The target is the endoribonuclease YbeY: MTRGPIFLNVGISYGLPRTKLPAAVSFRKWVAATLQGRIRKADLAIRIVDEKEGRALNYHYRNKDYATNVLSFPAQLPEPLPKALKIPLLGDIVMCAPVIAREAAEQGKSLSAHYAHLTVHGTLHLLGWNHEDHQEADAMEQLEREILANLGISDPYLEEY

The starting binder is a nanobody (VHH): QVQLQESGGGLVQAGDSLRLSCTTSGSNFRSFRFGWFRQAPGEEREFGASISIVGSTYYADSVKGRFTISRDNAKNTVYLQMNSLKAEDTAVYYCAAVDMAEGRSGPPPKYWGQGTQVTVSS

Computed backbone of the complex, before any changes:
């Protein structure tokens, strides 16, 4: 069995009170599960934001004036990079806590399960996965189901069947 | 037109501290990821530190713990605080930026400053 990441550095930054947010160890677990068997070394950051910051970031990054649940910012550092870095930088994930909480409530999901899914989703985007066409969307969703199943989390795409 | 202007370089003694600044003009500073790179004589330019659009920082092992990158979005300025300087830190230091905004055709624009000399004597 291939070991998980040897060197995983996940920086967690909370832009609002942490009382109802997942602990840093949970985010690290979800990222590690996503990287298992794919990459052995990684550095990335997760920032949890309020709706004001989430709206501002989505506006400046995507020119859309509303907060979205998750944004992924792949690492795009100026060259040259690899010689000075021992661990590949994947990028940043921004998660908007109020949006995620509303979605979890609307979808009848636990808050933890919804954060786990969105963390897996955002991490896959940093690895270069996307869902711009039907084939890519199907492949990415299937991979998310597999990763979440290994974490003991119900299929987010099965809905209420 | 985006321009990056470094300042704060100079001659210092080993063990001293120095703070570099990089100011940005002509664009939306908040959409940029920034980095500090350096090039010693006869060497290739190497990565030192970077800061993302959300303030996440990343460092080369050779400077980790001694250098701190930061950004002030209100002043359109990125800083490199360099502490416990060593002779090996002697180099031209370059500020660099990548515009992370979506919706562009082709690769994200990249910008470099002209560099500022830092010389650390024993």

The site centers on a YbeY loop carrying Gln76, Leu77 and Pro78, together with Leu81 and Leu89. Strands contribute Phe73 and the acidic Asp43 and Asp92, and a helix adds His60, Tyr61 and Arg62. Numbering is sequential along each chain, not by an antibody scheme. All structures and outcomes here are computed predictions, not lab measurements.

## Trial 1: S52Y

With S52Y, predicted binding is greatly reduced from the start. Binder Ser52, in CDR2, hydrogen-bonds to target Asp92, and a much larger ring may not fit in these surroundings. The variant cannot be placed reliably, so the starting sequence remains the working design.

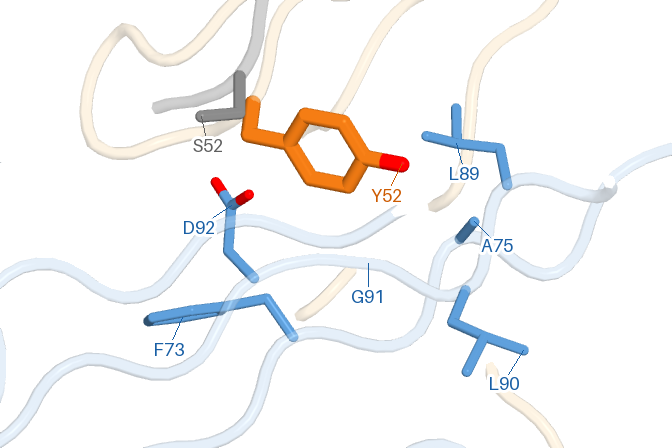
S52Y near target Leu89 and Asp92, with the old side chain gray, the new one orange and target residues blue. Only one of the repeated predictions is pictured each time, with dashes for its possible hydrogen bonds; the description keeps to bonds found in a majority of the models.

## Trial 2: R33Q

R33Q improves predicted binding and joins the working design. In CDR1, Arg33 rests against target Leu77 and forms a salt bridge with Asp92. Glutamine instead hydrogen-bonds to the backbone of target Gln76, suggesting that a shorter, neutral amide suits the loop's edge.

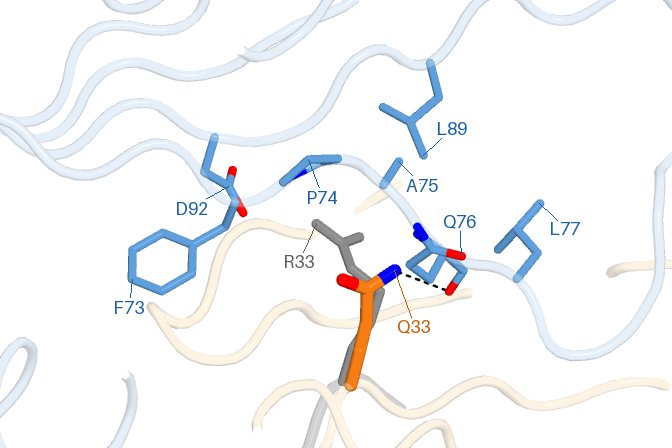
R33Q with target Gln76, Leu77 and Asp92.

## Trial 3: Q33M/K110L

Q33M/K110L leaves predicted binding essentially unchanged and is not kept. Binder Gln33 and CDR3's Lys110 both hydrogen-bond to the target loop's backbone, whereas Met33 and Leu110 only touch target Leu77 and Pro78, respectively. Binder Arg45 also loses its salt bridge to target Glu79. Nonpolar contact may roughly offset these polar losses.

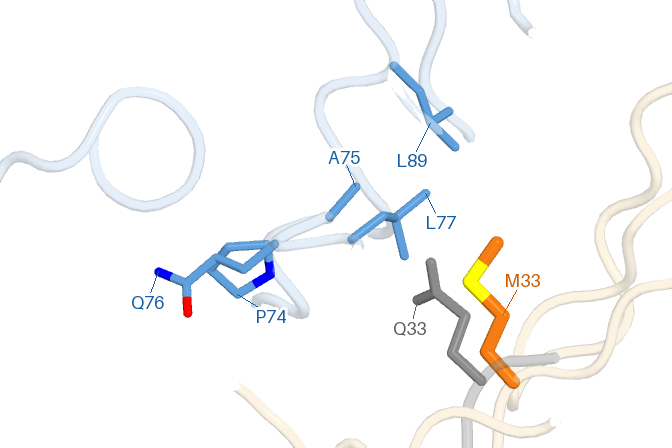
Q33M beside target Gln76 and Leu77.

## Trial 4: V98Y/R104W

The CDR3 pair V98Y/R104W sharply reduces predicted binding, leaving no dependable model of the complex. Binder Val98 sits against target Gln76, Leu77 and Pro78, while Arg104 has no consistent partner. Crowding at position 98 is plausible, but the swaps are not separated.

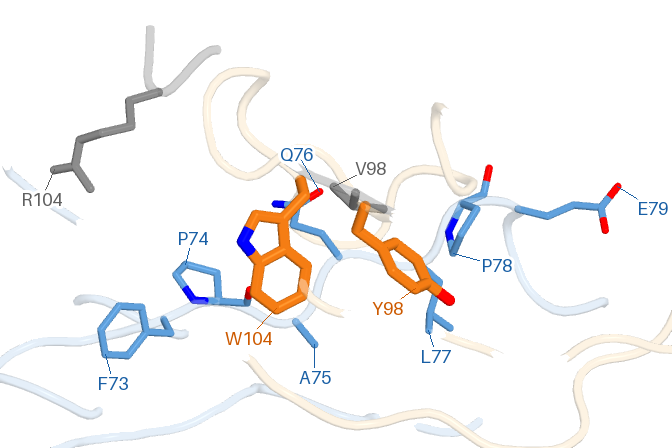
V98Y/R104W laid onto the earlier design's pose, near target Gln76, Leu77 and Pro78.

## Trial 5: S52N/Y58G

After S52N/Y58G, predicted binding is greatly reduced, and the binder's placement is uncertain. These CDR2 swaps alter the serine bonded to target Asp92 and remove the ring covering target Asp43 and Leu89. Either could be responsible.

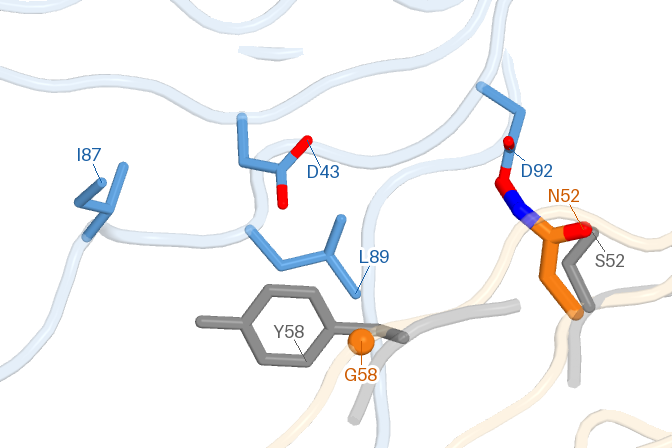
S52N/Y58G with target Asp43, Leu89 and Asp92.

## Trial 6: N28E/Y58D

N28E/Y58D strongly reduces predicted binding. CDR1's Asn28 has no stable contact at this stage, while binder Tyr58 lies against target Asp43. An aspartate there could repel that acid, though with two swaps and no trustworthy structure this is only an inference.

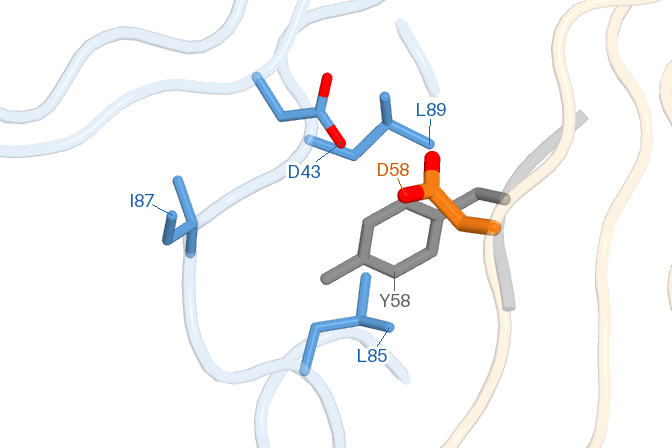
Y58D near target Asp43 and Leu89.

## Trial 7: Y58R/K110E

With Y58R/K110E, predicted binding is improved, and both swaps enter the working design. Binder Arg58 keeps tyrosine's contacts with target Asp43 and Leu89 and adds a salt bridge to Asp43. Binder Glu110 still touches target Pro78 but lacks lysine's bond to the Leu77 backbone.

Elsewhere, binder Asp61 gains a salt bridge to target Lys86, and binder Arg45 loses one to Glu79. Charge pairing at position 58 is an attractive explanation, but this trial cannot divide the credit.

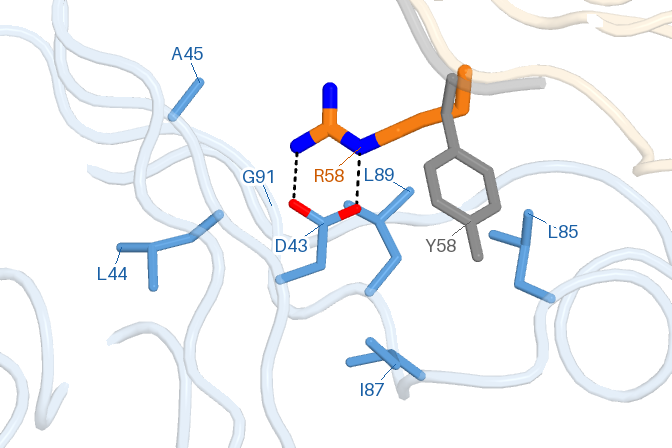
Y58R with target Asp43 and Leu89.

## Trial 8: S52Y

S52Y, now made on top of R33Q/Y58R/K110E, greatly improves predicted binding and is kept. The binder trades serine's hydrogen bond to target Asp92 for a ring lying against Leu77 and Leu89, a natural match for two leucines.

This is the same swap as in trial 1, so its effect depends on the background. Replacing binder Arg33 or Tyr58, which touched those leucines, may have made room.

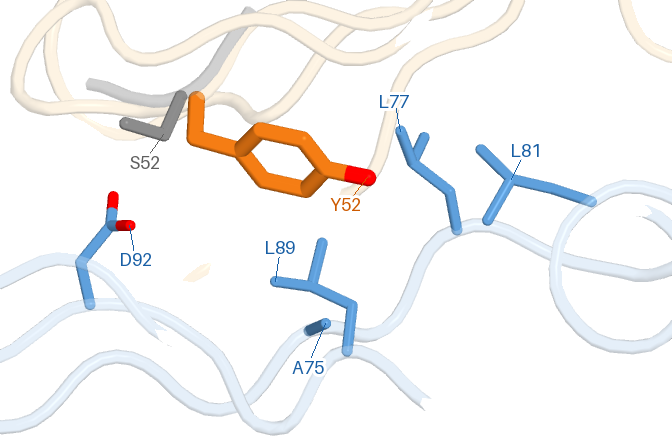
S52Y among target Leu77, Leu89 and Asp92.

## Trial 9: G35M

G35M reduces predicted binding severely, and no convincing complex emerges. Gly35, in CDR1, only grazes target Leu77. Its lack of a side chain may be what lets the target loop settle against the binder.

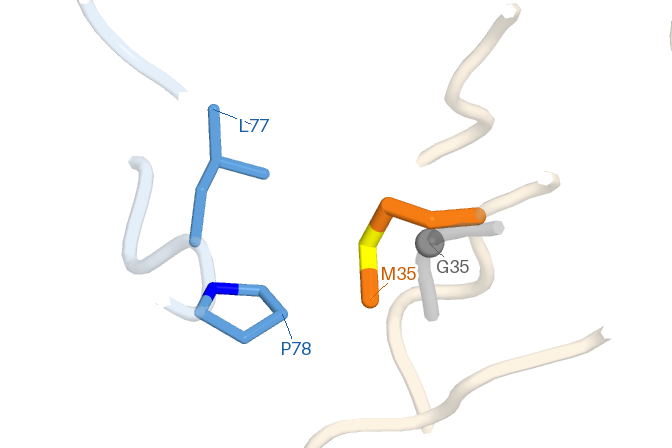
G35M beside target Leu77 and Pro78.

## Trial 10: Y52H

For Y52H, predicted binding is greatly reduced. Histidine still reaches target Leu89 but not Leu77, and binder Asn28 loses the hold it now has on target His60. The smaller, more polar ring seems unable to span both leucines.

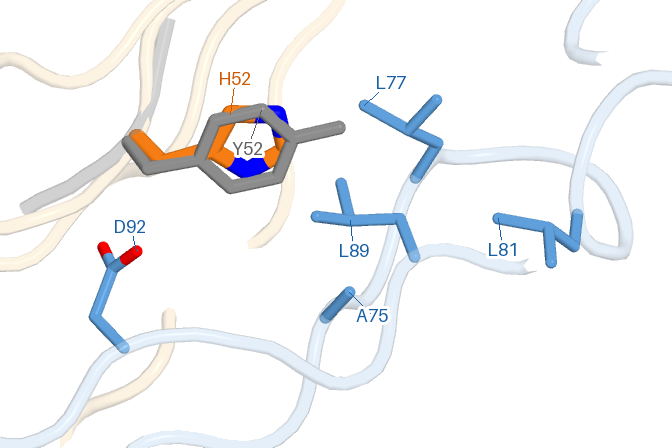
Y52H with target Leu77 and Leu89.

## Trial 11: G35Y/M100T

G35Y/M100T sharply reduces predicted binding. Binder Tyr35 gains a bond to the backbone of target Gln76 and contacts Leu77 and Pro78. In CDR3, however, Met100 lay across target Tyr61, Pro74 and Gln76, and threonine hardly reaches that surface. Lost methionine packing, a loop displaced by tyrosine, or both could outweigh the new contacts.

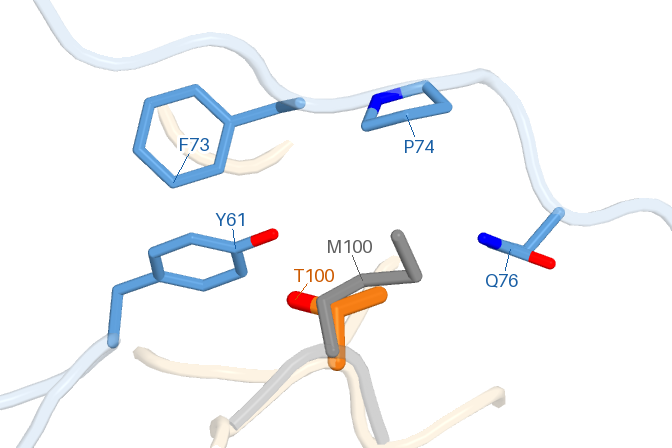
M100T near target Tyr61, Pro74 and Gln76.

## Trial 12: V98L

With V98L, predicted binding is strongly reduced. Leucine retains valine's contacts with target Gln76 and Leu77 and adds Pro78, yet binder Asn28 lets go of target His60. Even one extra carbon may shift how the binder sits, at a cost elsewhere.

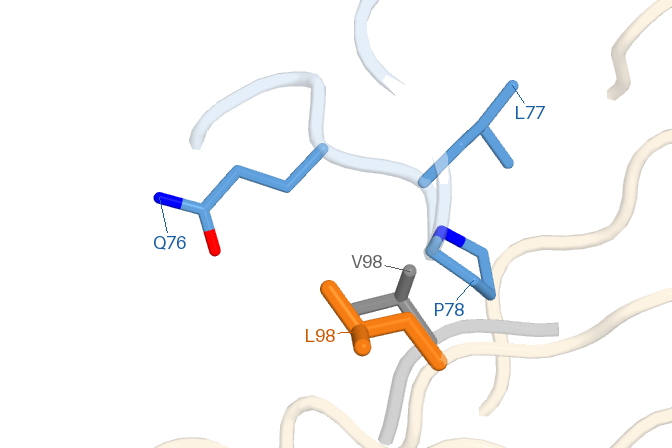
V98L against target Gln76, Leu77 and Pro78.

## Trial 13: Y52N

Y52N greatly reduces predicted binding. Asparagine hydrogen-bonds to target Asp92, as serine did, but gives up Leu77 and Leu89. In this background, covering the leucines appears to be worth more than the polar bond.

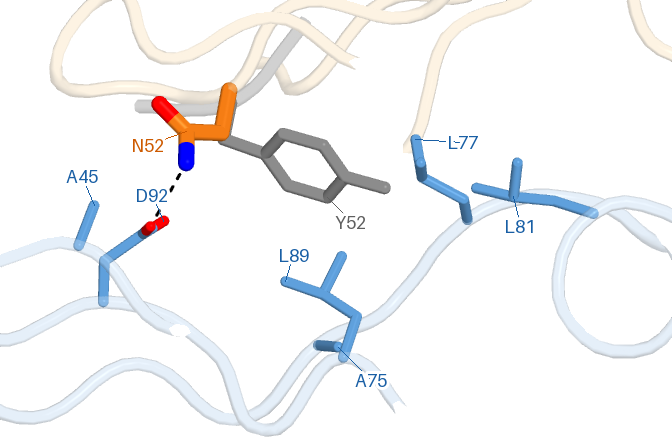
Y52N with target Leu77, Leu89 and Asp92.

## Trial 14: S50W/Y52D

Under S50W/Y52D, predicted binding is reduced. CDR2's Ser50 only brushes target Leu77 and Leu81, whereas tryptophan presses against both and Pro78. Binder Asp52 loses tyrosine's leucine contacts and puts a negative charge beside target Asp92, while binder Gln33 loses its bonds to the loop backbone. The drop is smaller than for Y52H or Y52N, so Trp50 may compensate in part, but it is not tested alone.

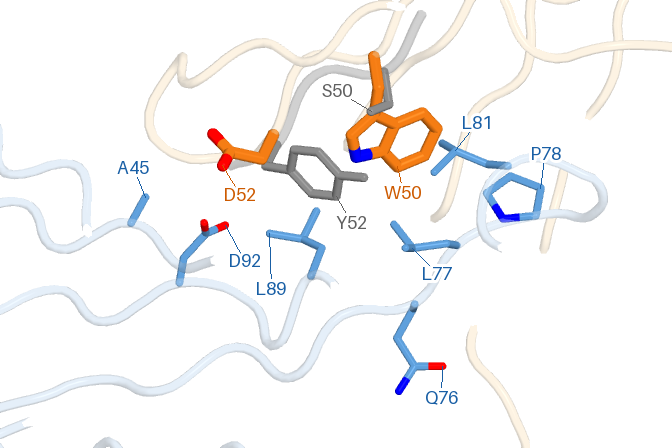
S50W/Y52D near target Leu77, Pro78, Leu81 and Asp92.

## Trial 15: G35E/E110Y

G35E/E110Y leaves predicted binding greatly reduced, with no reliable placement. Glutamate at binder position 35 would bring bulk and charge close to target Leu77, consistent with the crowding suspected for G35M. Replacing binder Glu110, which touches target Pro78, may also contribute.

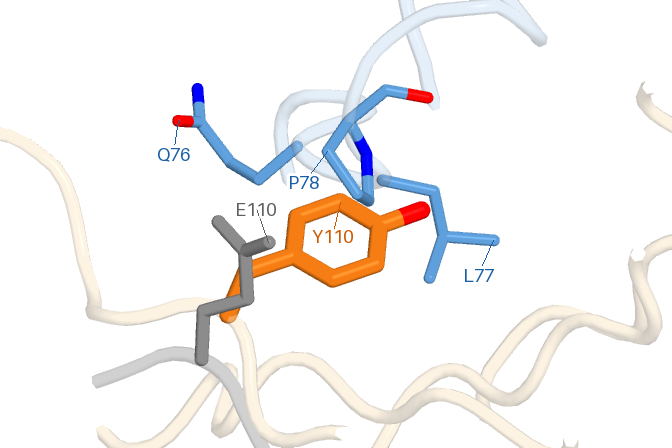
E110Y laid onto the earlier design's pose, beside target Gln76, Leu77 and Pro78.

## Trial 16: R58Y

The reversion R58Y strongly reduces predicted binding. Tyrosine still contacts target Leu89 but cannot form the salt bridge to Asp43. This single swap isolates the value of binder Arg58 in the working design and supports the charge-pairing explanation.

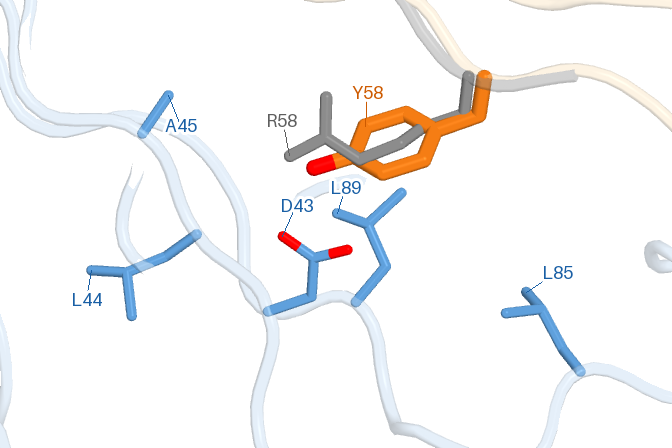
R58Y with target Asp43 and Leu89.

## Trial 17: V54H

With V54H, predicted binding is sharply reduced. CDR2's Val54 nestles against target Arg47 and Asp92. A larger, polar ring may fit poorly there, though the variant's structure is too uncertain to confirm it.

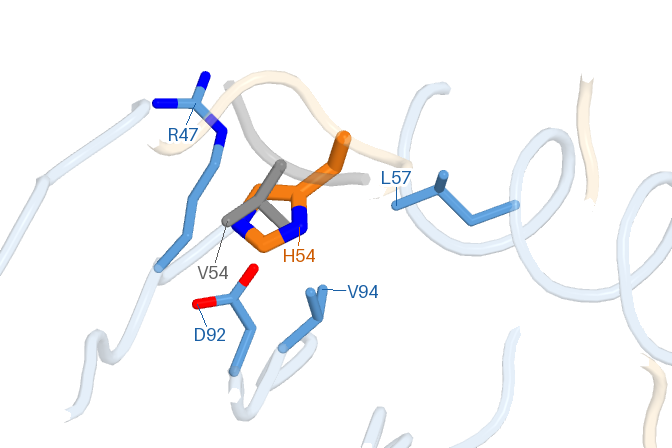
V54H near target Arg47, Leu57, Asp92 and Val94.

## The final design

The best design is R33Q/S52Y/Y58R/K110E, from trial 8. Its predicted binding is greatly improved over the start, and its interface is modelled with confidence.

Its sequence is: QVQLQESGGGLVQAGDSLRLSCTTSGSNFRSFQFGWFRQAPGEEREFGASIYIVGSTRYADSVKGRFTISRDNAKNTVYLQMNSLKAEDTAVYYCAAVDMAEGRSGPPPEYWGQGTQVTVSS

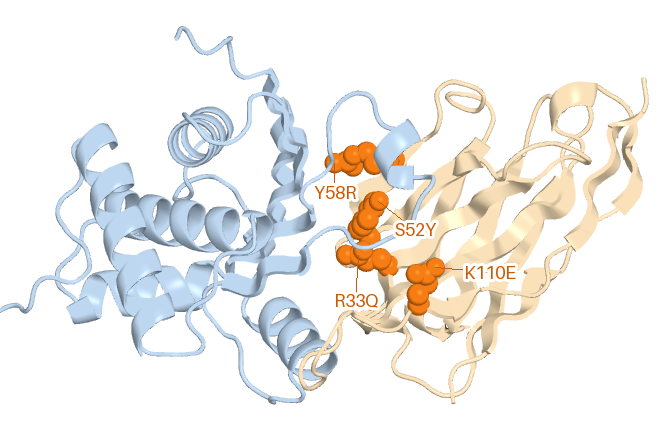
The final complex, with the target pale blue, the binder pale orange and the side chains that differ from the start as orange spheres.

## What this target wants

The predictions favor a binder that covers YbeY's leucines while satisfying the polar groups around them. In CDR2, that means tyrosine at 52 spanning target Leu77 and Leu89, and arginine at 58 pairing with target Asp43. In CDR1, glutamine at 33 bonds to the backbone of target Pro74 and Gln76. Tyr52 is favored with the other retained swaps present, but not in the starting sequence.

Around this core, the predictions favor keeping binder Gly35, Val54 and Val98 small. Binder Asn28, Met100 and Glu102 engage the target helix from His60 to Arg62, and framework Phe37 and Phe47 cover target Leu81, although no trial isolates their contributions.

Avoid added bulk at binder positions 35, 54 and 98, smaller polar replacements for Tyr52, and probably acidic side chains facing target Asp43 or Asp92. Judge each swap across the whole interface, since an extra local contact can come with weaker predicted binding.